Target, the bacterial type III secretion negative regulator GrlR: MLEALWSVEFHAVGGHGPLNHGAGVVVFETDRIFGGDSRYFYTGNYTTSNGTVTAMLTSTHYAGPIESIIGPDKITTFQLAGKIEQQRITVSGYVVGKPNVMVNATLTRRAELP

Starting nanobody, numbered sequentially along its chain: EVQLVESGGGVVQPGGSLRLSCAASGFTLSSYLTYWYRQAAGIERELIAYISSGGRGNYVDSVKGRFTISRDNSENTMYLQMNSLRAEDTGLYYCARTELYEIEGSDFLGIDDHWGQGTLVTVSS

Co-folded model of the target and the binder:
Amino acid sequence: MLEALWSVEFHAVGGHGPLNHGAGVVVFETDRIFGGDSRYFYTGNYTTSNGTVTAMLTSTHYAGPIESIIGPDKITTFQLAGKIEQQRITVSGYVVGKPNVMVNATLTRRAELP
Amino acid sequence: EVQLVESGGGVVQPGGSLRLSCAASGFTLSSYLTYWYRQAAGIERELIAYISSGGRGNYVDSVKGRFTISRDNSENTMYLQMNSLRAEDTGLYYCARTELYEIEGSDFLGIDDHWGQGTLVTVSS
Repeated sequence: MLEALWSVEFHAVGGHGPLNHGAGVVVFETDRIFGGDSRYFYTGNYTTSNGTVTAMLTSTHYAGPIESIIGPDKITTFQLAGKIEQQRITVSGYVVGKPNVMVNATLTRRAELP
Repeated sequence: EVQLVESGGGVVQPGGSLRLSCAASGFTLSSYLTYWYRQAAGIERELIAYISSGGRGNYVDSVKGRFTISRDNSENTMYLQMNSLRAEDTGLYYCARTELYEIEGSDFLGIDDHWGQGTLVTVSS
């Protein structure tokens, strides 16, 4: 059901500095998350229950400048949760270890897995 | 009522092993991402491991190869096998799951942790 390729539009909430909104893609497969944007790749795990998804997702720098309101770390882990709709997931979360650093994202279903 | 109860902590010499248990009630462990934190004196809790609903464990670098997270679905119990313990592993160990709540006027859910009282691990010679 959740297994597909999704686009992601995200922004930091209550952050510091000049971080712009970002966009990327993620794939949900079995209980795993894979994805990335132009600067970071993502790996993680998710679980669904009662119309919600929860996830632990690690973002790792691989390209371009390290510019982030979440700090200078090359590797960051997020705790995430969202409401699942047919074509959309609205996601909230925070950086593990820095719970005042929060993110919001909207995922849109784009393609079914081959 | 959601409850998580940690046990299995104790005093152990460096290089020793302990197995921690996290007994869950009020929910099914395999329906949630569940995880272990630890907290040394004067430090914020740090994530050390989590297990997916499918049973796949994930670890921070400092414990990879030494710790193994696992789950027994029939006992609704999560475990942390800790081998090759070091002094820096000393701390209070908590198991946890994600807690969700509605936020009035928002499309986004609130997110927090539900966790137990912890079990103390002391690594000393």

All structures and outcomes here came from computed predictions of the interface rather than from measurements.

## Candidate 1

Here p.Tyr50Val + p.Ser53Arg sharply lowered predicted binding relative to the parent, meaning the best design so far. In the binder's CDR2, Tyr50 had hydrogen-bonded to target Asn45 and lain against Met56, while Ser53 touched target Thr47. The candidate had no reliable pose. Valine lacks tyrosine's reach and hydroxyl, but either replacement could have contributed.

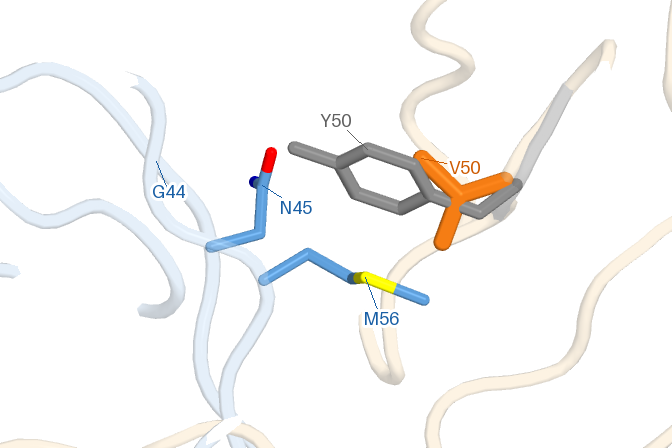
p.Tyr50Val overlaid on the parent's pose, with the old side chain gray, the new one orange and target Gly44, Asn45 and Met56 blue. Each close-up shows one of several predicted models, with close polar atoms joined by dashes; the description keeps to bonds found in a majority of the models.

## Candidate 2

The p.Leu33Met + p.Gly54Arg variant was predicted to bind about as well as the parent. In CDR1, methionine kept leucine's contacts with target Asn45 and Ala55 and added Tyr46, Thr47 and Met56. Arginine rested against target Thr30 and Asp31 but lost glycine's backbone hydrogen bond to the latter. Gains and losses may have cancelled, and the parent was retained.

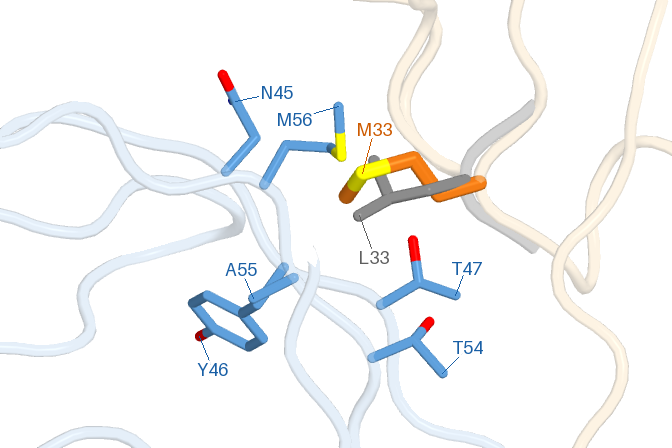
p.Leu33Met beside target Asn45, Tyr46, Thr47, Ala55 and Met56.

## Candidate 3

In the model, p.Tyr50Met + p.Ile111Leu seemed to diminish affinity greatly. Binder Ile111, in CDR3, had nestled against target Gln79, Leu80, Ala81 and Tyr94. The new contacts were uncertain, but leucine's different branching may have fitted this patch poorly, and methionine lacked the hydroxyl Tyr50 had offered target Asn45.

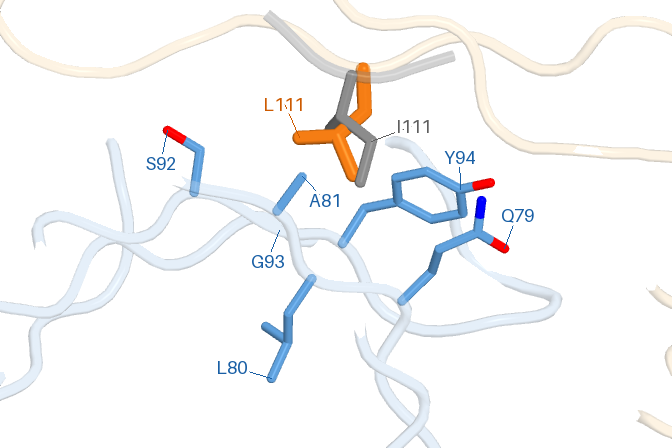
p.Ile111Leu beside target Gln79, Leu80, Ala81 and Tyr94.

## Candidate 4

Computed scoring placed p.Tyr35Pro + p.Arg56Gln far below the parent, without a dependable pose. Binder Tyr35 had contacted target Met56 and hydrogen-bonded to Gln79. Proline removed the aromatic ring and could have distorted the strand, perhaps outweighing any relief from neutralizing binder Arg56 beside the likewise positive target Arg32.

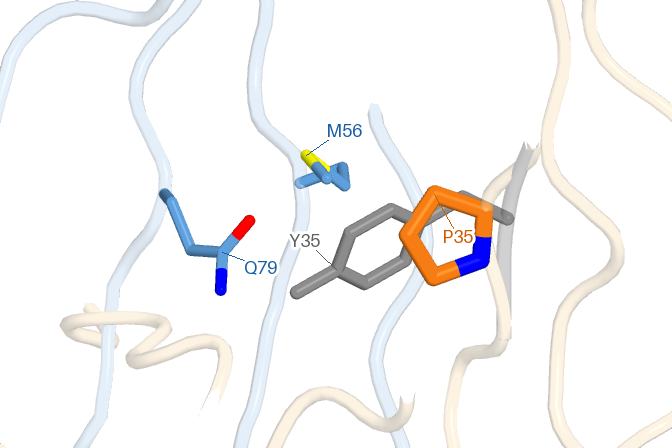
p.Tyr35Pro overlaid on the parent's pose, near target Met56 and Gln79.

## Candidate 5

Note that p.Ser31His + p.Asp107Tyr + p.Leu109Asp was expected to weaken the complex severely. Binder Ser31 had only grazed the target, whereas Asp107 and Leu109 made backbone hydrogen bonds to target Thr90 and Ser92, respectively. Leucine had also leaned on target Lys83, a contact that may suit a nonpolar side chain. No trustworthy pose emerged to test this.

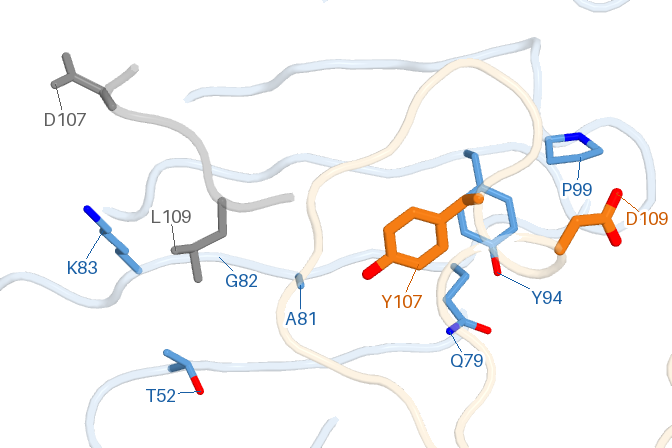
p.Leu109Asp + p.Asp107Tyr overlaid on the parent's pose, with target Thr52, Gly82, Lys83 and Tyr94.

## Candidate 6

In predicted binding, the p.Tyr35Ile + p.Asp107Tyr + p.Asp113Ser variant was badly impaired. Binder Tyr35 and Asp113 had both hydrogen-bonded to target Gln79, and Asp113 also to target Tyr94. The candidate could not be placed reliably. Loss of Tyr35 was again a plausible cause, though the other replacements could not be excluded.

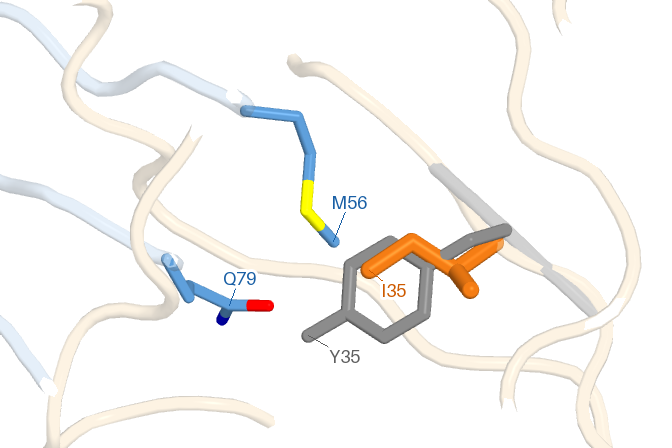
p.Tyr35Ile overlaid on the parent's pose, near target Met56 and Gln79.

## Candidate 7

Here p.Tyr50Phe + p.Leu109Glu lowered modelled binding. Phenylalanine preserved packing against target Asn45 and Met56 but lost the hydrogen bond to Asn45. Glutamate kept leucine's contacts with target Lys83 and Ser92, yet the salt bridge between binder Glu102 and that lysine disappeared. An extra acid near a positive charge thus brought no evident reward, and either lost interaction could explain the decline.

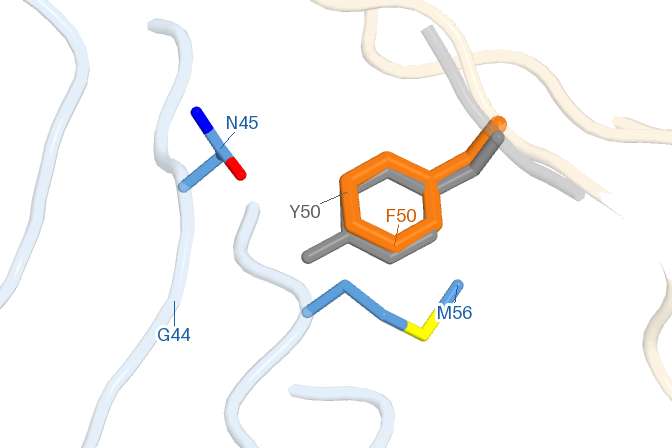
p.Tyr50Phe beside target Gly44, Asn45 and Met56.

## Candidate 8

The p.Leu33His + p.Phe108Leu variant was predicted to bind the target worse. Histidine gained a hydrogen bond to target Thr47 but left Ala55. Binder Leu108 still met target Thr90 and Asn104, while exchanging Val91 for Ser92. Binder Gly54 also lost its backbone hydrogen bond to target Asp31. The new bond apparently did not repay these losses.

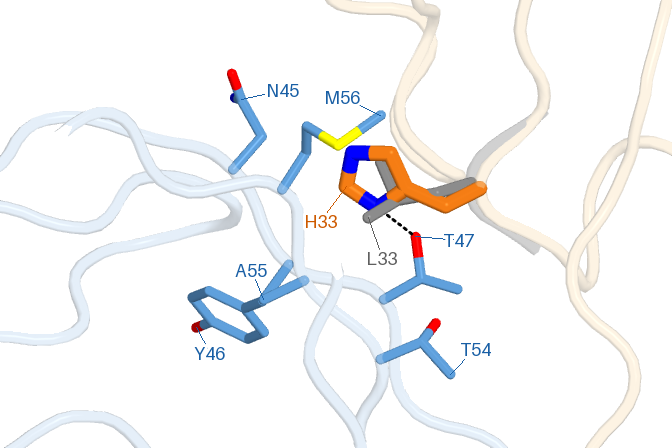
p.Leu33His beside target Asn45, Tyr46, Thr47 and Ala55.

## Candidate 9

The pair p.Ser53Leu + p.Ile111Thr seemed to diminish computed affinity drastically, leaving the pose unresolved. Leucine added bulk where serine had touched target Thr47. Threonine kept isoleucine's branching but was smaller and more polar, probably a poor match for the patch around target Ala81 and Tyr94.

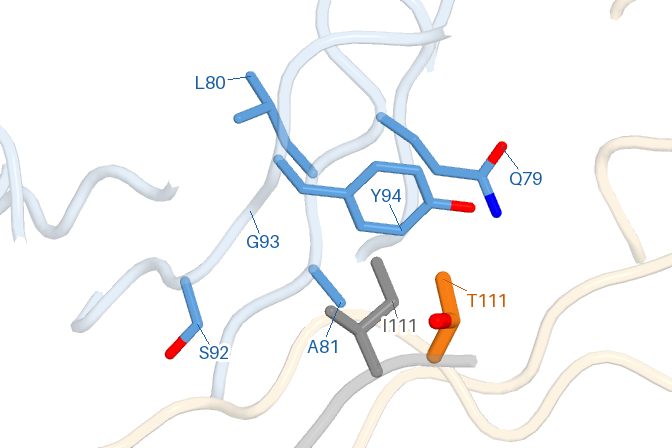
p.Ile111Thr overlaid on the parent's pose, near target Gln79, Leu80, Ala81 and Tyr94.

## Candidate 10

Scoring of p.Tyr32Gln + p.Tyr50Arg put its predicted binding far below the parent's. Binder Tyr32 had merely brushed target Thr47 and Ser49, so suspicion fell more on position 50, where a flexible, charged chain replaced the ring lying on target Asn45 and Met56. Without a reliable pose, this remained an inference.

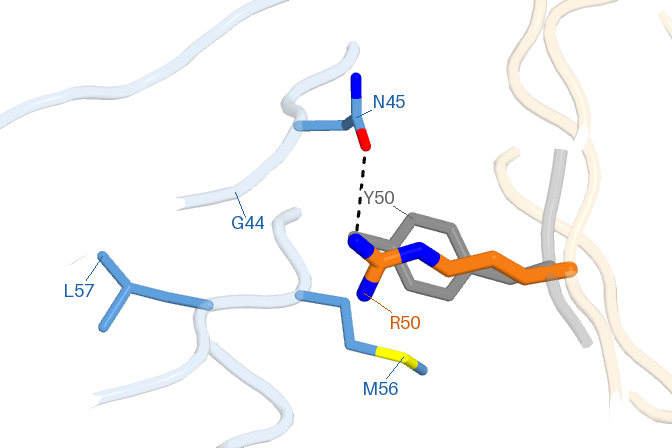
p.Tyr50Arg with target Gly44, Asn45, Met56 and Leu57.

## Candidate 11

Note that p.Ser52Asn + p.Asp107Glu was expected to weaken the complex greatly. Binder Ser52 had hydrogen-bonded to target Asp31 while sitting against Asn45, and binder Asp107 had bonded through its backbone to target Thr90. Both replacements lengthened a side chain while preserving its character. Crowding was possible, but the uncertain pose offered no explanation.

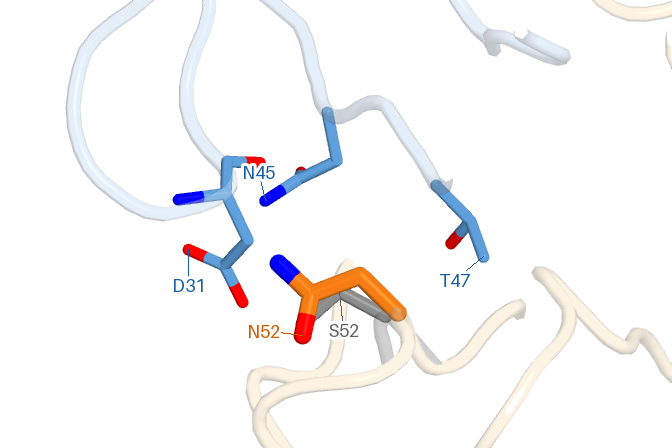
p.Ser52Asn overlaid on the parent's pose, near target Asp31, Asn45 and Thr47.

## Candidate 12

As for modelled binding, the p.Tyr35Asn + p.Tyr50Asn + p.Leu109Phe variant was heavily impaired, with no credible pose. Both binder tyrosines had pressed on target Met56. Asparagine can form hydrogen bonds, but was probably too short to substitute for either. Phenylalanine's effect near target Lys83 could not be separated out.

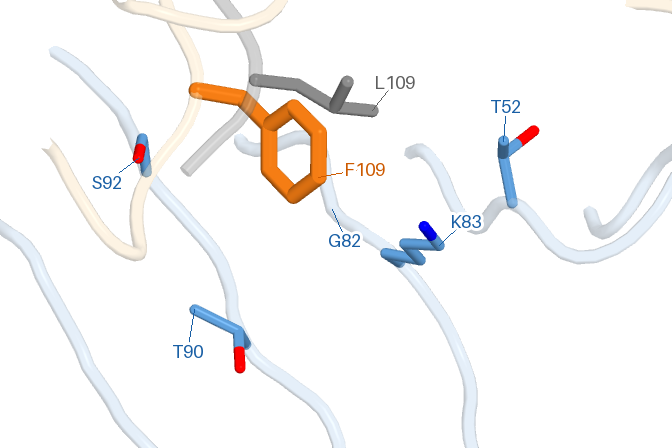
p.Leu109Phe with target Thr52, Gly82, Lys83, Thr90 and Ser92.

## Candidate 13

Here p.Leu33Met + p.Ser53Arg lowered predicted binding. Arginine kept serine's contact with target Thr47 and added a hydrogen bond to the Thr48 backbone. Methionine touched target Tyr46 and Met56 but, unlike in candidate 2, left Asn45 and Ala55. Binder Leu109 gained target Gly82, while binder Thr98 lost target Thr54. Methionine's fit therefore seemed to depend on the accompanying replacement.

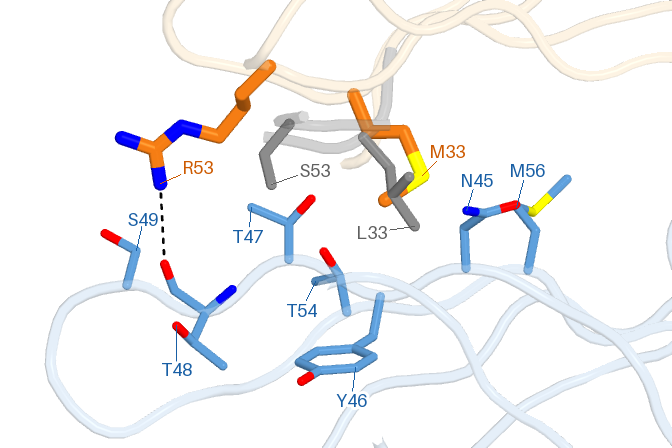
p.Leu33Met + p.Ser53Arg beside target Asn45, Tyr46, Thr47, Thr48 and Met56.

## Candidate 14

The p.Glu102Pro + p.Phe108His + p.Ile111Glu variant was computed to bind much worse and could not be positioned with confidence. Proline removed the acid paired with target Lys83, histidine made the ring that had covered target Val91 more polar, and glutamate introduced charge where isoleucine had met target Ala81. Any of these could have undermined CDR3. The starting nanobody was still the parent.

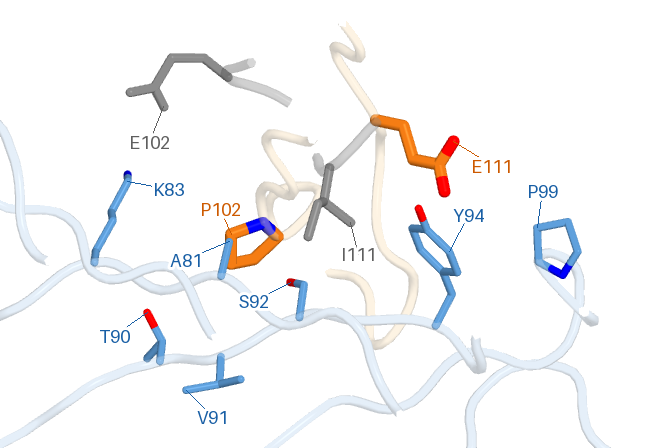
p.Ile111Glu + p.Glu102Pro overlaid on the parent's pose, with target Ala81, Lys83, Ser92 and Tyr94.

## Candidate 15

The pair p.Tyr32Trp + p.Thr98Val seemed to enhance predicted affinity, and this candidate became the parent. Binder Thr98 had touched target Thr54 and hydrogen-bonded to Gln79, whereas the similarly shaped but nonpolar valine packed against both. Tryptophan only skimmed target Thr47, and binder Leu109 gained contact with target Gly82. Nonpolar packing at position 98 was a plausible explanation, although neither replacement was tested alone.

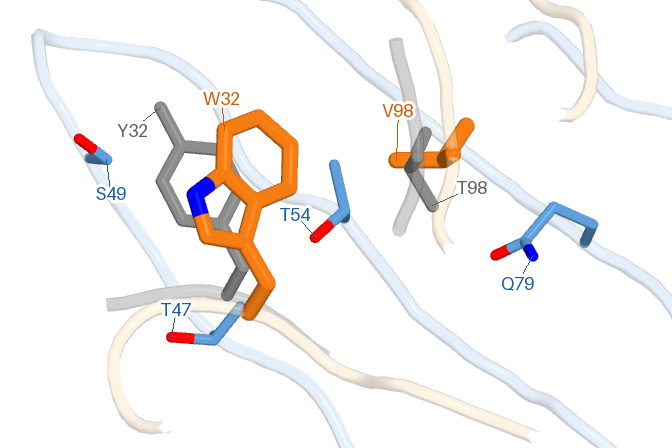
p.Thr98Val + p.Tyr32Trp with target Thr47, Ser49, Thr54 and Gln79.

## Candidate 16

Computed scoring placed p.Tyr50Trp + p.Ile111Val + p.Asp112Glu far below the new parent, which was kept. No reliable pose resulted. Tryptophan may have been too large for the site at target Asn45 and Met56, and valine too small for the patch at target Ala81, Gly93 and Tyr94. Binder Asp112 had scarcely reached the target.

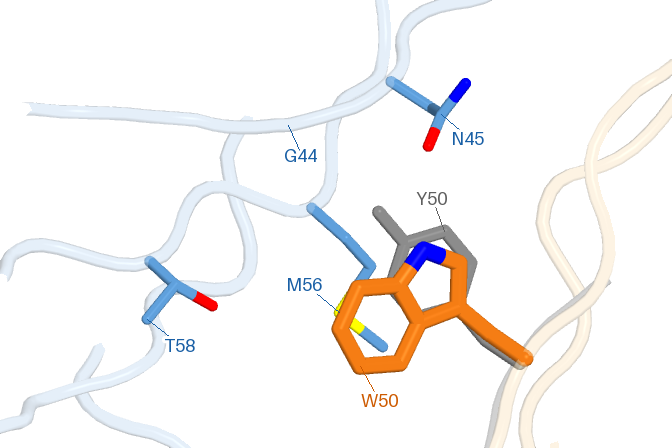
p.Tyr50Trp overlaid on the parent's pose, near target Gly44, Asn45, Met56 and Thr58.

## Candidate 17

Note that p.Ser31Asp + p.Trp32Tyr + p.Asp113Phe was expected to strengthen the complex greatly, and all were carried forward. Binder Asp31 made a backbone hydrogen bond to target Thr47, which serine had only grazed, while the restored Tyr32 stayed peripheral. Binder Phe113 gave up aspartate's hydrogen bond to target Tyr94 and touched the target only lightly.

Elsewhere, binder Leu33 gained target Thr54, and binder Ser53 hydrogen-bonded to the target's own Asp31. Binder Tyr35 and Val98 lost packing against target Gln79, as did binder Tyr37 against target Val96. These mixed changes did not clearly explain so large a gain.

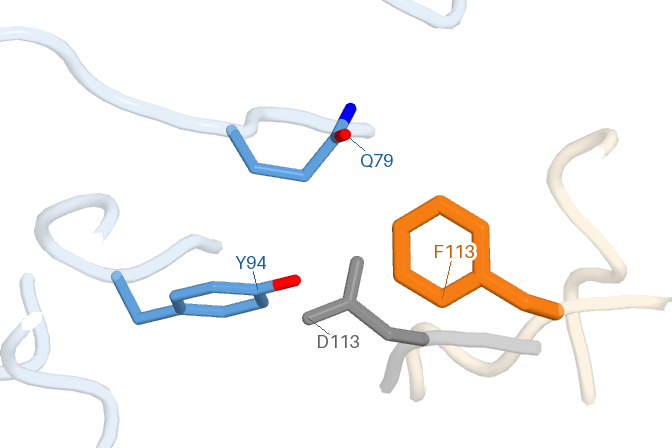
p.Asp113Phe beside target Gln79 and Tyr94.

## What the predictions favored

The best design overall was candidate 17, which differed from the start by p.Ser31Asp + p.Thr98Val + p.Asp113Phe. It had a confidently modelled interface and far better predicted binding than the starting nanobody.

Final sequence: EVQLVESGGGVVQPGGSLRLSCAASGFTLSDYLTYWYRQAAGIERELIAYISSGGRGNYVDSVKGRFTISRDNSENTMYLQMNSLRAEDTGLYYCARVELYEIEGSDFLGIDFHWGQGTLVTVSS

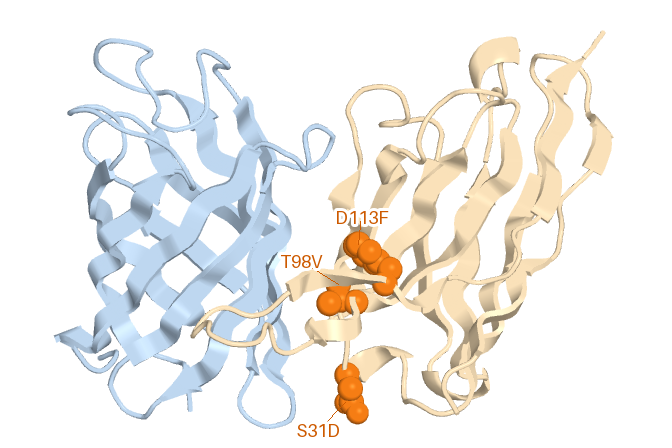
The final complex, with the target pale blue, the binder pale orange and the side chains differing from the start as orange spheres.

The predictions favored a binder that covered GrlR's strands with aromatic and aliphatic side chains, supported by hydrogen bonds. Binder Tyr35 and Tyr50 both lay against target Met56 and bonded to target Gln79 and Asn45, respectively. Small residues at binder positions 52 to 54 bonded to target Asp31, and binder Leu33 covered target Asn45 and Ala55. In CDR3, nonpolar Leu100, Phe108, Leu109 and Ile111 supplied packing, while Glu102 paired with target Lys83.

Gains came from combinations that included nonpolar valine at binder position 98, or aspartate at 31 together with phenylalanine at 113, with no single replacement isolated as the cause. Every candidate that altered binder Tyr35, Tyr50 or Ile111 fared worse, even with similar side chains, as did those that enlarged Ser52 or Ser53 or put an acid at 109. Although these changes always came with others, the predictions favored avoiding them and keeping the two tyrosines, the isoleucine and the small CDR2 residues intact.